Side-chain replacements in a minibinder against a zona occludens toxin domain protein

The target was a bacterial protein containing a zona occludens toxin N-terminal domain.

Target sequence: MTQKIAYLDISPRQTGKTSRLVKLANQLSADGHLVVYVAIPALVNGLREQMPHVTVLADGARLLDSVDPLKAIWFYDEFDWLTSTEIRQGGYYATTAQRVRTLGVDNPDNDLLMRLLEANGFRFERHFWPFGLEDDWLNTLRAEYTPEQFRALFLGEFLQ

Starting minibinder, 63 residues: SLDELVVEKLKQVEENKDDFSKKRRLFEELIELMPDVKDEKIRKWFRKLFIEFFRDYIKVLQQ

In silico complex, binder last:
């Protein structure tokens, strides 16, 4: 039986994924939901300032025993780069893909991103910068990253 | 003015080199403003800092 999630955003770097998640998390918390937000450690303190009524956890941190994880609405920010991501019923997920998956090799049985895609009915949001990417920007970045890295990080690709 | 607002945010990015979260928020604000900025010096300055932050974020994610 496949769990259903509420939200999946797979986008390039620096396209507003975190701001969109923060807005949603604060909205749900203001509506009275218990919200737990998992993020890379470097962002935790800043996120707590932005979401004073949301439980913000560093990747791998444990909830207090007094909190029922089944009653929380879960957010996973940059889930493809976390070590502790779990698929939670009704959860909210955003990432830039760490690598490009290959159809027929990667599937929902063996890959977390593919499983989340299935849990969202094979739908996802993909957002790009509102400004144009000039060729000299792209050429600079292409020289520093492998083709696969460039596709995932800067073009938002995740499946070929 | 728009250019003055963008310049102030770019200064804040440079002033907050050690605050990853503040830089992330500043860039999210800047991204929405940059389509309307025409000054090439400001655009080049933004591009430099934006690319630098891409590099910083990748390093942080890989930890």
């Amino acid at each position: 039986m496949t769990q259903k999630i509420a939200y999946l955003d797979i986008s390039p770097r620096q396209t507003g994924k975190t701001s969109r998640l923060v807005k949603l998390a604060n909205q749900l918390s203001a509506d009275g939901h218990l919200v737990v937000y998992v993020a890379i450690p470097a962002l935790v303190n800043g996120l707590r300032e932005q979401m004073p009524h949301v439980t913000v956890l560093a990747d791998g941190a444990r909830l207090l025993d007094s909190v029922d994880p089944l009653k929380a609405i879960w957010f996973y920010d940059e889930f493809d780069w976390l070590t502790s991501t779990e698929i939670r019923q009704g959860g909210y997920y955003a990432t830039t893909a760490q690598r490009v998956r290959t159809l027929g090799v990667d599937n929902p049985d063996n890959d977390l991103l593919m499983r989340l895609l299935e849990a969202n009915g094979f739908r996802f949001e993909r957002h790009f910068w509102p400004f144009g990417l000039e060729d000299d920007w792209l050429n600079t970045l292409r020289a520093e990253y492998t083709p696969e890295q460039f596709r995932a990080l800067f073009l938002g690709e995740f499946l070929q | 003015s728009l250019d003055e607002l963008v310049v102030e945010k770019l200064k804040q990015v440079e002033e907050n080199k050690d605050d990853f979260s503040k830089k992330r928020r500043l860039f999210e604000e800047l991204i929405e403003l940059m389509p309307d900025v025409k000054d090439e010096k400001i655009r080049k300055w933004f591009r430099k800092l934006f690319i630098e932050f891409f590099r910083d974020y990748i390093k942080v994610l890989q930890q």

The target's site combined a polar stretch from Arg13 to Ser19, a helical patch around Leu43, and a largely hydrophobic surface including Trp129, Pro130, Phe131 and Phe154. The binder faced it with its second and third helices.

All structures and binding changes were computed, and none was measured in the lab. Each variant was built on the baseline, the best design up to that point, and compared with it.

1. With F54Y/L61I, predicted binding deteriorated sharply. In the binder's third helix, Phe54 had lain against target Arg13, Gln14 and Phe154, and Leu61 against target Ile40, Glu78 and Trp81. The variant could not be placed reliably on the target, and neither replacement could be blamed individually.

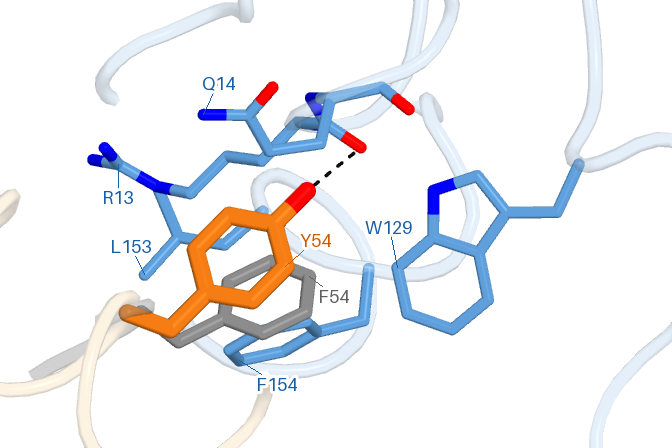
F54Y near target Arg13, Gln14 and Phe154, with the old side chain gray, the new one orange and target residues blue. These views use one predicted model apiece and draw its polar contacts as dashes; a bond that most other predictions lack is treated as absent in the text.

2. Judged against the baseline, F54L conferred improved predicted binding. Leucine still touched target Arg13 and Phe154 but gave up the contacts with Gln14. Binder Arg24 and Phe27 engaged that glutamine instead, and binder Ile58 reached target Phe154. A smaller hydrophobic side chain may have let the helices settle better. F54L was carried forward.

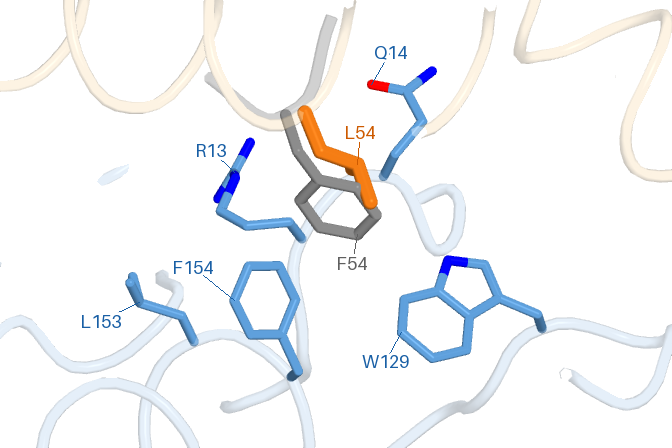
F54L beside target Arg13, Gln14 and Phe154.

3. For R24F/R47G, modelled binding improved. In the second helix, Phe24 rested on target Gln14, Thr18 and Leu43, forgoing arginine's hydrogen bonds. In the third, Gly47 gave up salt bridges to target Glu134 and Asp136. The ring plausibly suited its partly nonpolar patch, but neither replacement was tested alone. Both entered the baseline.

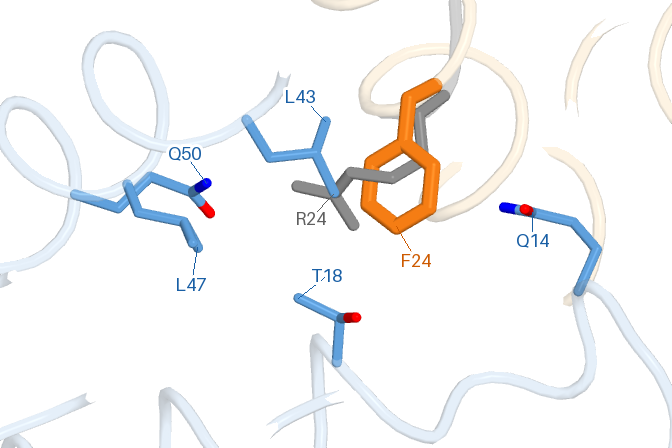
R24F among target Gln14, Thr18, Leu43 and Gln50.

4. The predicted effect of R25H/E28D on binding was negative. In the second helix, His25 only grazed target Gln50, which arginine had pressed against. Binder Asp28 kept hydrogen bonds to target Gln14 and Ser19 but lost the one to the Ser19 backbone. Either side chain may have been too short, and the pair was dropped.

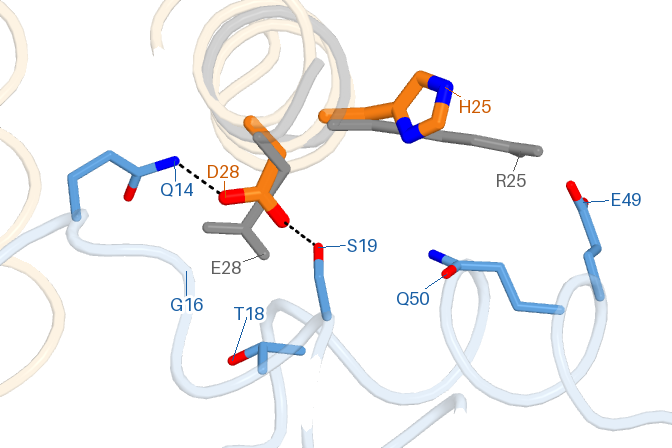
R25H/E28D with target Gln14, Ser19, Glu49 and Gln50.

5. Introducing I31V/L54I left predicted affinity about the same. Val31, in the second helix, exchanged target Thr15 for Pro130 while keeping Phe131. Binder Ile54 held target Phe154 but released Arg13. Similar aliphatic side chains seemed tolerable here, although opposing effects could have cancelled. The baseline stood.

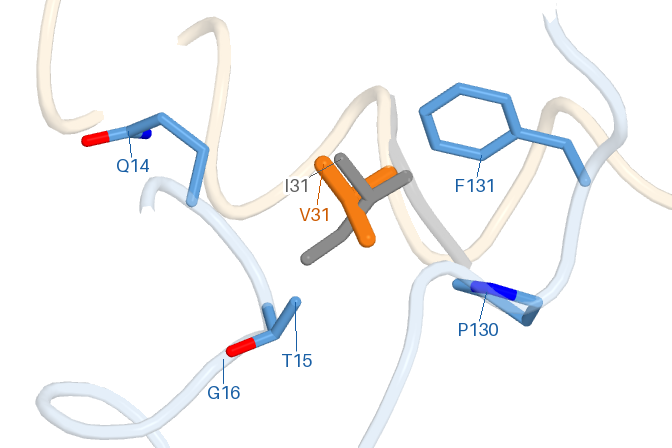
I31V near target Thr15, Pro130 and Phe131.

6. With F20Y/F50L, computed binding fell far below the baseline. Binder Tyr20 gained a hydrogen bond to target Arg13 but left Ala42. In the third helix, Leu50 kept target Gln14 and Phe131 while losing Trp129 and Leu133. Leucine probably covered this broad surface less well than a ring, though Tyr20 may also have contributed.

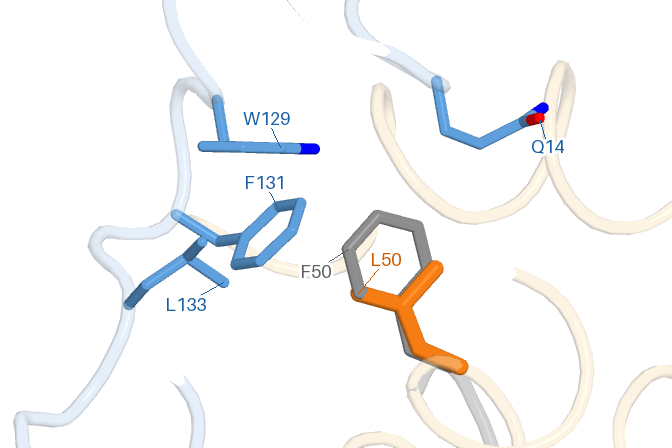
F50L among target Gln14, Trp129, Phe131 and Leu133.

7. Against the baseline, G47Y/V60I conferred diminished predicted binding. Where glycine had hardly met the target, Tyr47 contacted target Phe131, Leu133 and Trp137 and hydrogen-bonded to the Gly132 backbone. Binder Ile60, like valine, only brushed target Ile40 and Ala42. These contacts did not explain the decline.

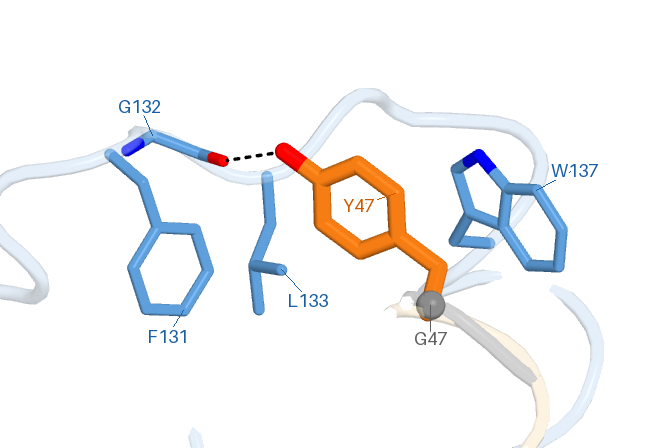
G47Y beside target Phe131, Gly132, Leu133 and Trp137.

8. For F27N/P35W, modelled binding deteriorated greatly. In the second helix, Asn27 lost most of phenylalanine's contact with target Gln14, while Trp35 met target Pro130 and Phe131, as proline had. Binder Glu28 also lost its hydrogen bond to target Gln14. Reduced packing at one position or excess bulk at the other could have been responsible.

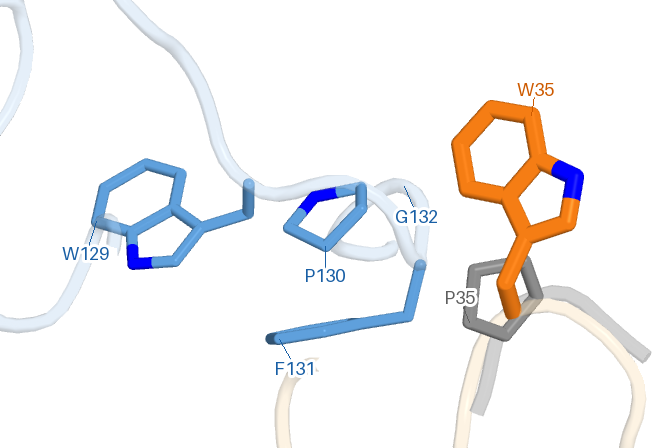
P35W next to target Pro130 and Phe131.

9. The effect of E28L on predicted binding was strongly negative. Binder Glu28 had hydrogen-bonded to target Gln14 and Ser19, which a leucine side chain cannot do. No dependable bound arrangement emerged, but this single replacement suggested that the position needed a polar group.

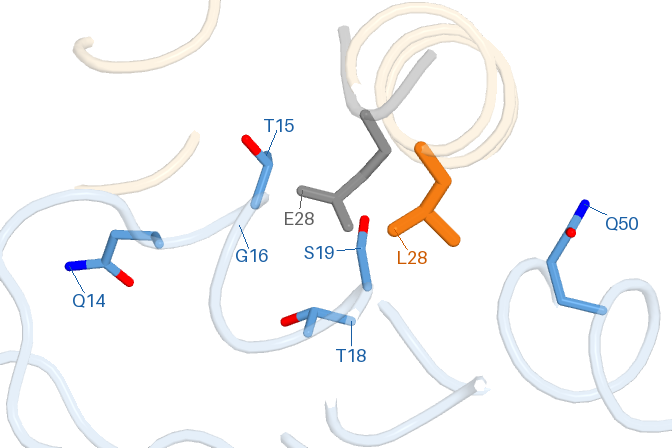
E28L near target Gln14, Thr18 and Ser19.

10. Introducing E28W/L54M lowered predicted affinity considerably. Binder Trp28 spread over target Thr18, Ser19, Val22 and Gln50 and still hydrogen-bonded to Ser19, but lacked glutamate's bonds to Gln14 and the Ser19 backbone. Binder Met54 added target Trp129. Wider packing apparently could not replace the polar contacts, although methionine's share remained unknown.

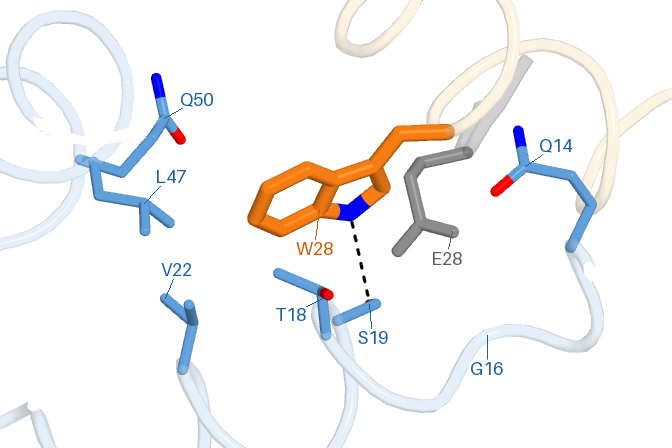
E28W among target Thr18, Ser19, Val22 and Gln50.

11. With I31W, computed binding deteriorated steeply. Tryptophan kept isoleucine's contacts with target Thr15 and Phe131 and added Pro130, while binder Phe27 and Glu28 lost their hold on target Gln14. The large ring may have shifted its neighbours, a reading consistent with the earlier tolerance of valine.

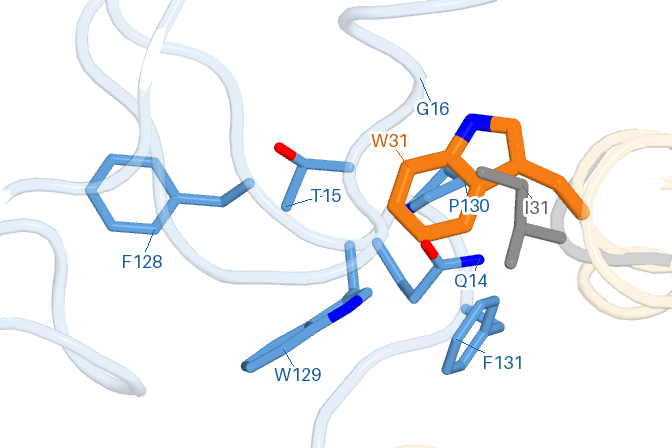
I31W beside target Thr15, Pro130 and Phe131.

12. Compared with the baseline, Y57M conferred improved predicted binding. This third-helix position lay against target Arg13 both before and after. Target Gln14 gained contact with binder Leu54 and lost its interactions with binder Phe27 and Glu28. A flexible chain may have fitted better, though the contacts gave no clear reason. Y57M was kept.

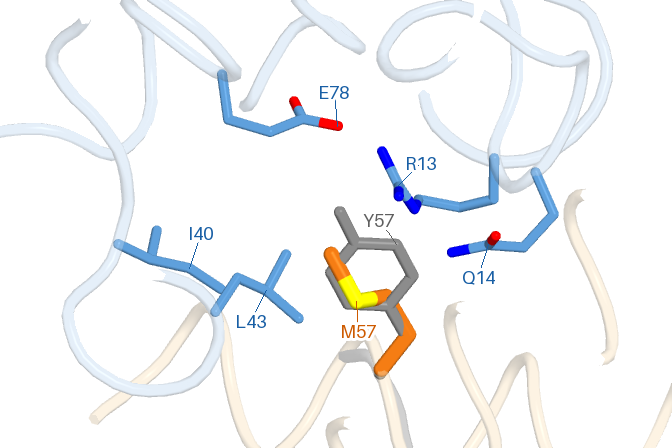
Y57M near target Arg13, Gln14 and Ile40.

13. For F46L/I58Y, modelled binding worsened greatly. In the third helix, Leu46 lost phenylalanine's contact with target Phe131. Binder Tyr58 kept target Tyr145 and Leu153 and hydrogen-bonded to Gln149, but lost isoleucine's contacts with Arg13 and Phe154. Disturbed packing at either position probably outweighed the new bond.

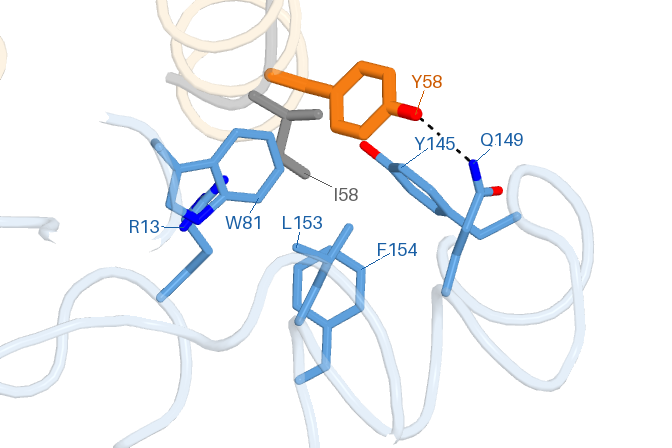
I58Y among target Tyr145, Gln149, Leu153 and Phe154.

14. The predicted effect of E28N/R43H on binding was strongly negative. Binder Asn28 hydrogen-bonded to target Gln14 instead of Ser19, while binder position 43 had only marginal contact before and after. Losing Ser19 seemed the likelier cause, in keeping with the other replacements of binder Glu28.

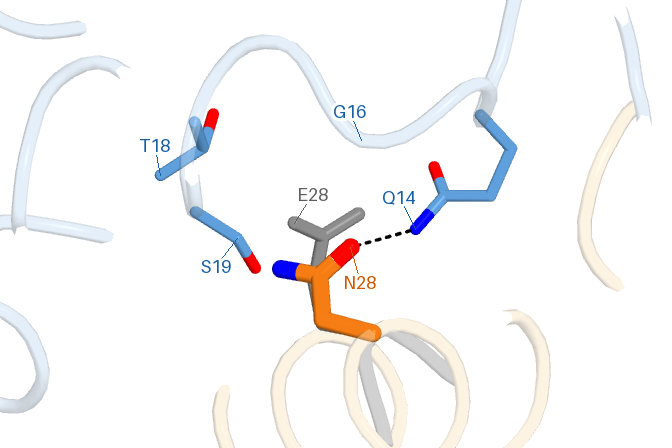
E28N beside target Gln14, Thr18 and Ser19.

15. Introducing L10I/M57D raised predicted affinity. Methionine had simply leaned on target Arg13, whereas binder Asp57 formed a salt bridge with it and a hydrogen bond with target Gln14. Position 10, in the binder's first helix, had no persistent target contact with either side chain. Charge pairing was therefore the likely explanation, though it was not isolated. Both replacements were carried forward.

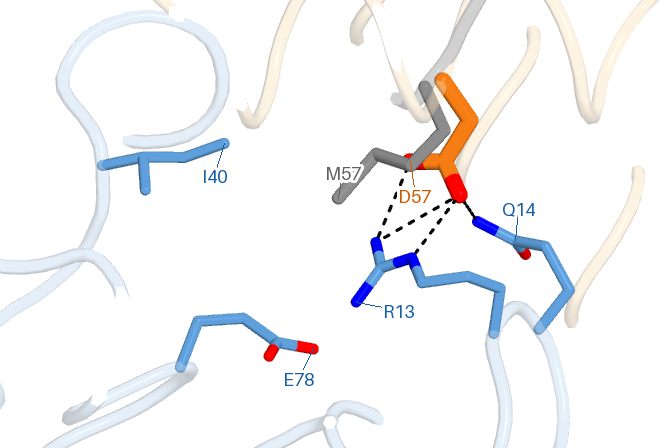
M57D next to target Arg13 and Gln14.

16. With S21N, predicted binding remained essentially unchanged. Serine, in the second helix, had only skimmed target Ala42, Leu43 and Gly46, and asparagine formed a hydrogen bond to the Ala42 backbone. That bond may merely have replaced one to water. The baseline kept serine.

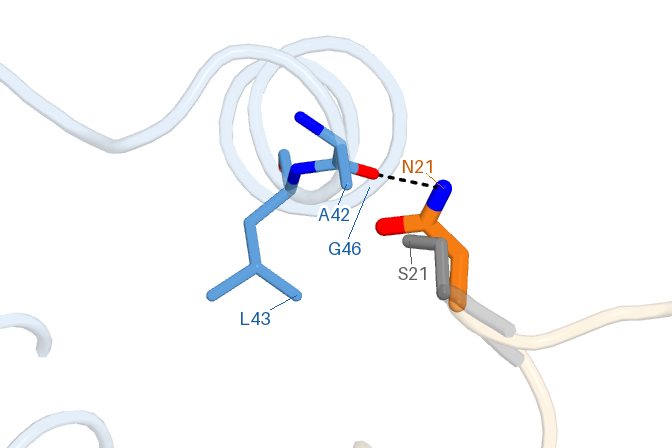
S21N near target Ala42, Leu43 and Gly46.

17. Judged against the baseline, F53Y/I58K conferred much weaker predicted binding. Binder Tyr53 added a hydrogen bond to its existing contact with target Gln14. Binder Lys58 kept only target Tyr145, losing Arg13, Leu153 and Phe154. A positive charge plausibly suited neither the hydrophobic patch nor the nearby arginine, although Tyr53 could also have mattered.

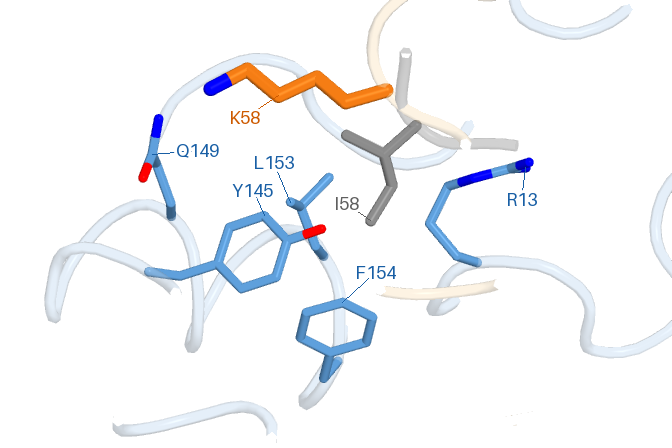
I58K among target Arg13, Tyr145, Leu153 and Phe154.

The best design overall was variant 15, which carried L10I/R24F/R47G/F54L/Y57D relative to the start. It ranked far above the start in predicted binding, and its interface was modelled with confidence.

Final sequence: SLDELVVEKIKQVEENKDDFSKKFRLFEELIELMPDVKDEKIRKWFGKLFIEFLRDDIKVLQQ

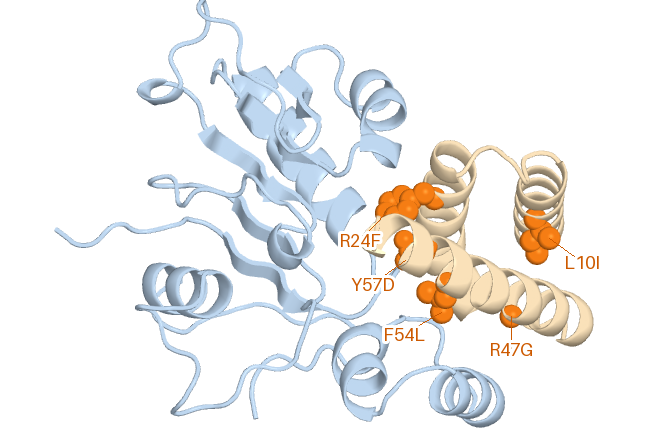
The whole final complex, with the target pale blue, the binder pale orange and side chains that differ from the start as orange spheres.

Against this target, the predictions favored two acidic binder residues set among hydrophobic ones. Glu28 hydrogen-bonded to target Ser19, and every variant replacing it fared worse. Asp57 paired with target Arg13 and Gln14.

Around them, the favored binder had aliphatic side chains of moderate size: Ile31 against target Thr15 and Phe131, Leu54 against target Arg13 and Gln14, and Ile58 against target Tyr145, Leu153 and Phe154. Rings covered the flanks, with binder Phe20 and Phe24 on target Leu43, and binder Phe46 and Phe50 on target Phe131.

The predictions most directly disfavored leucine at binder position 28, tryptophan at 31 and phenylalanine rather than leucine at 54. Paired replacements also cautioned against tyrosine or lysine at 58 and against shrinking the rings at 46 and 50. Extra contacts or hydrogen bonds alone were a poor guide to better predicted binding.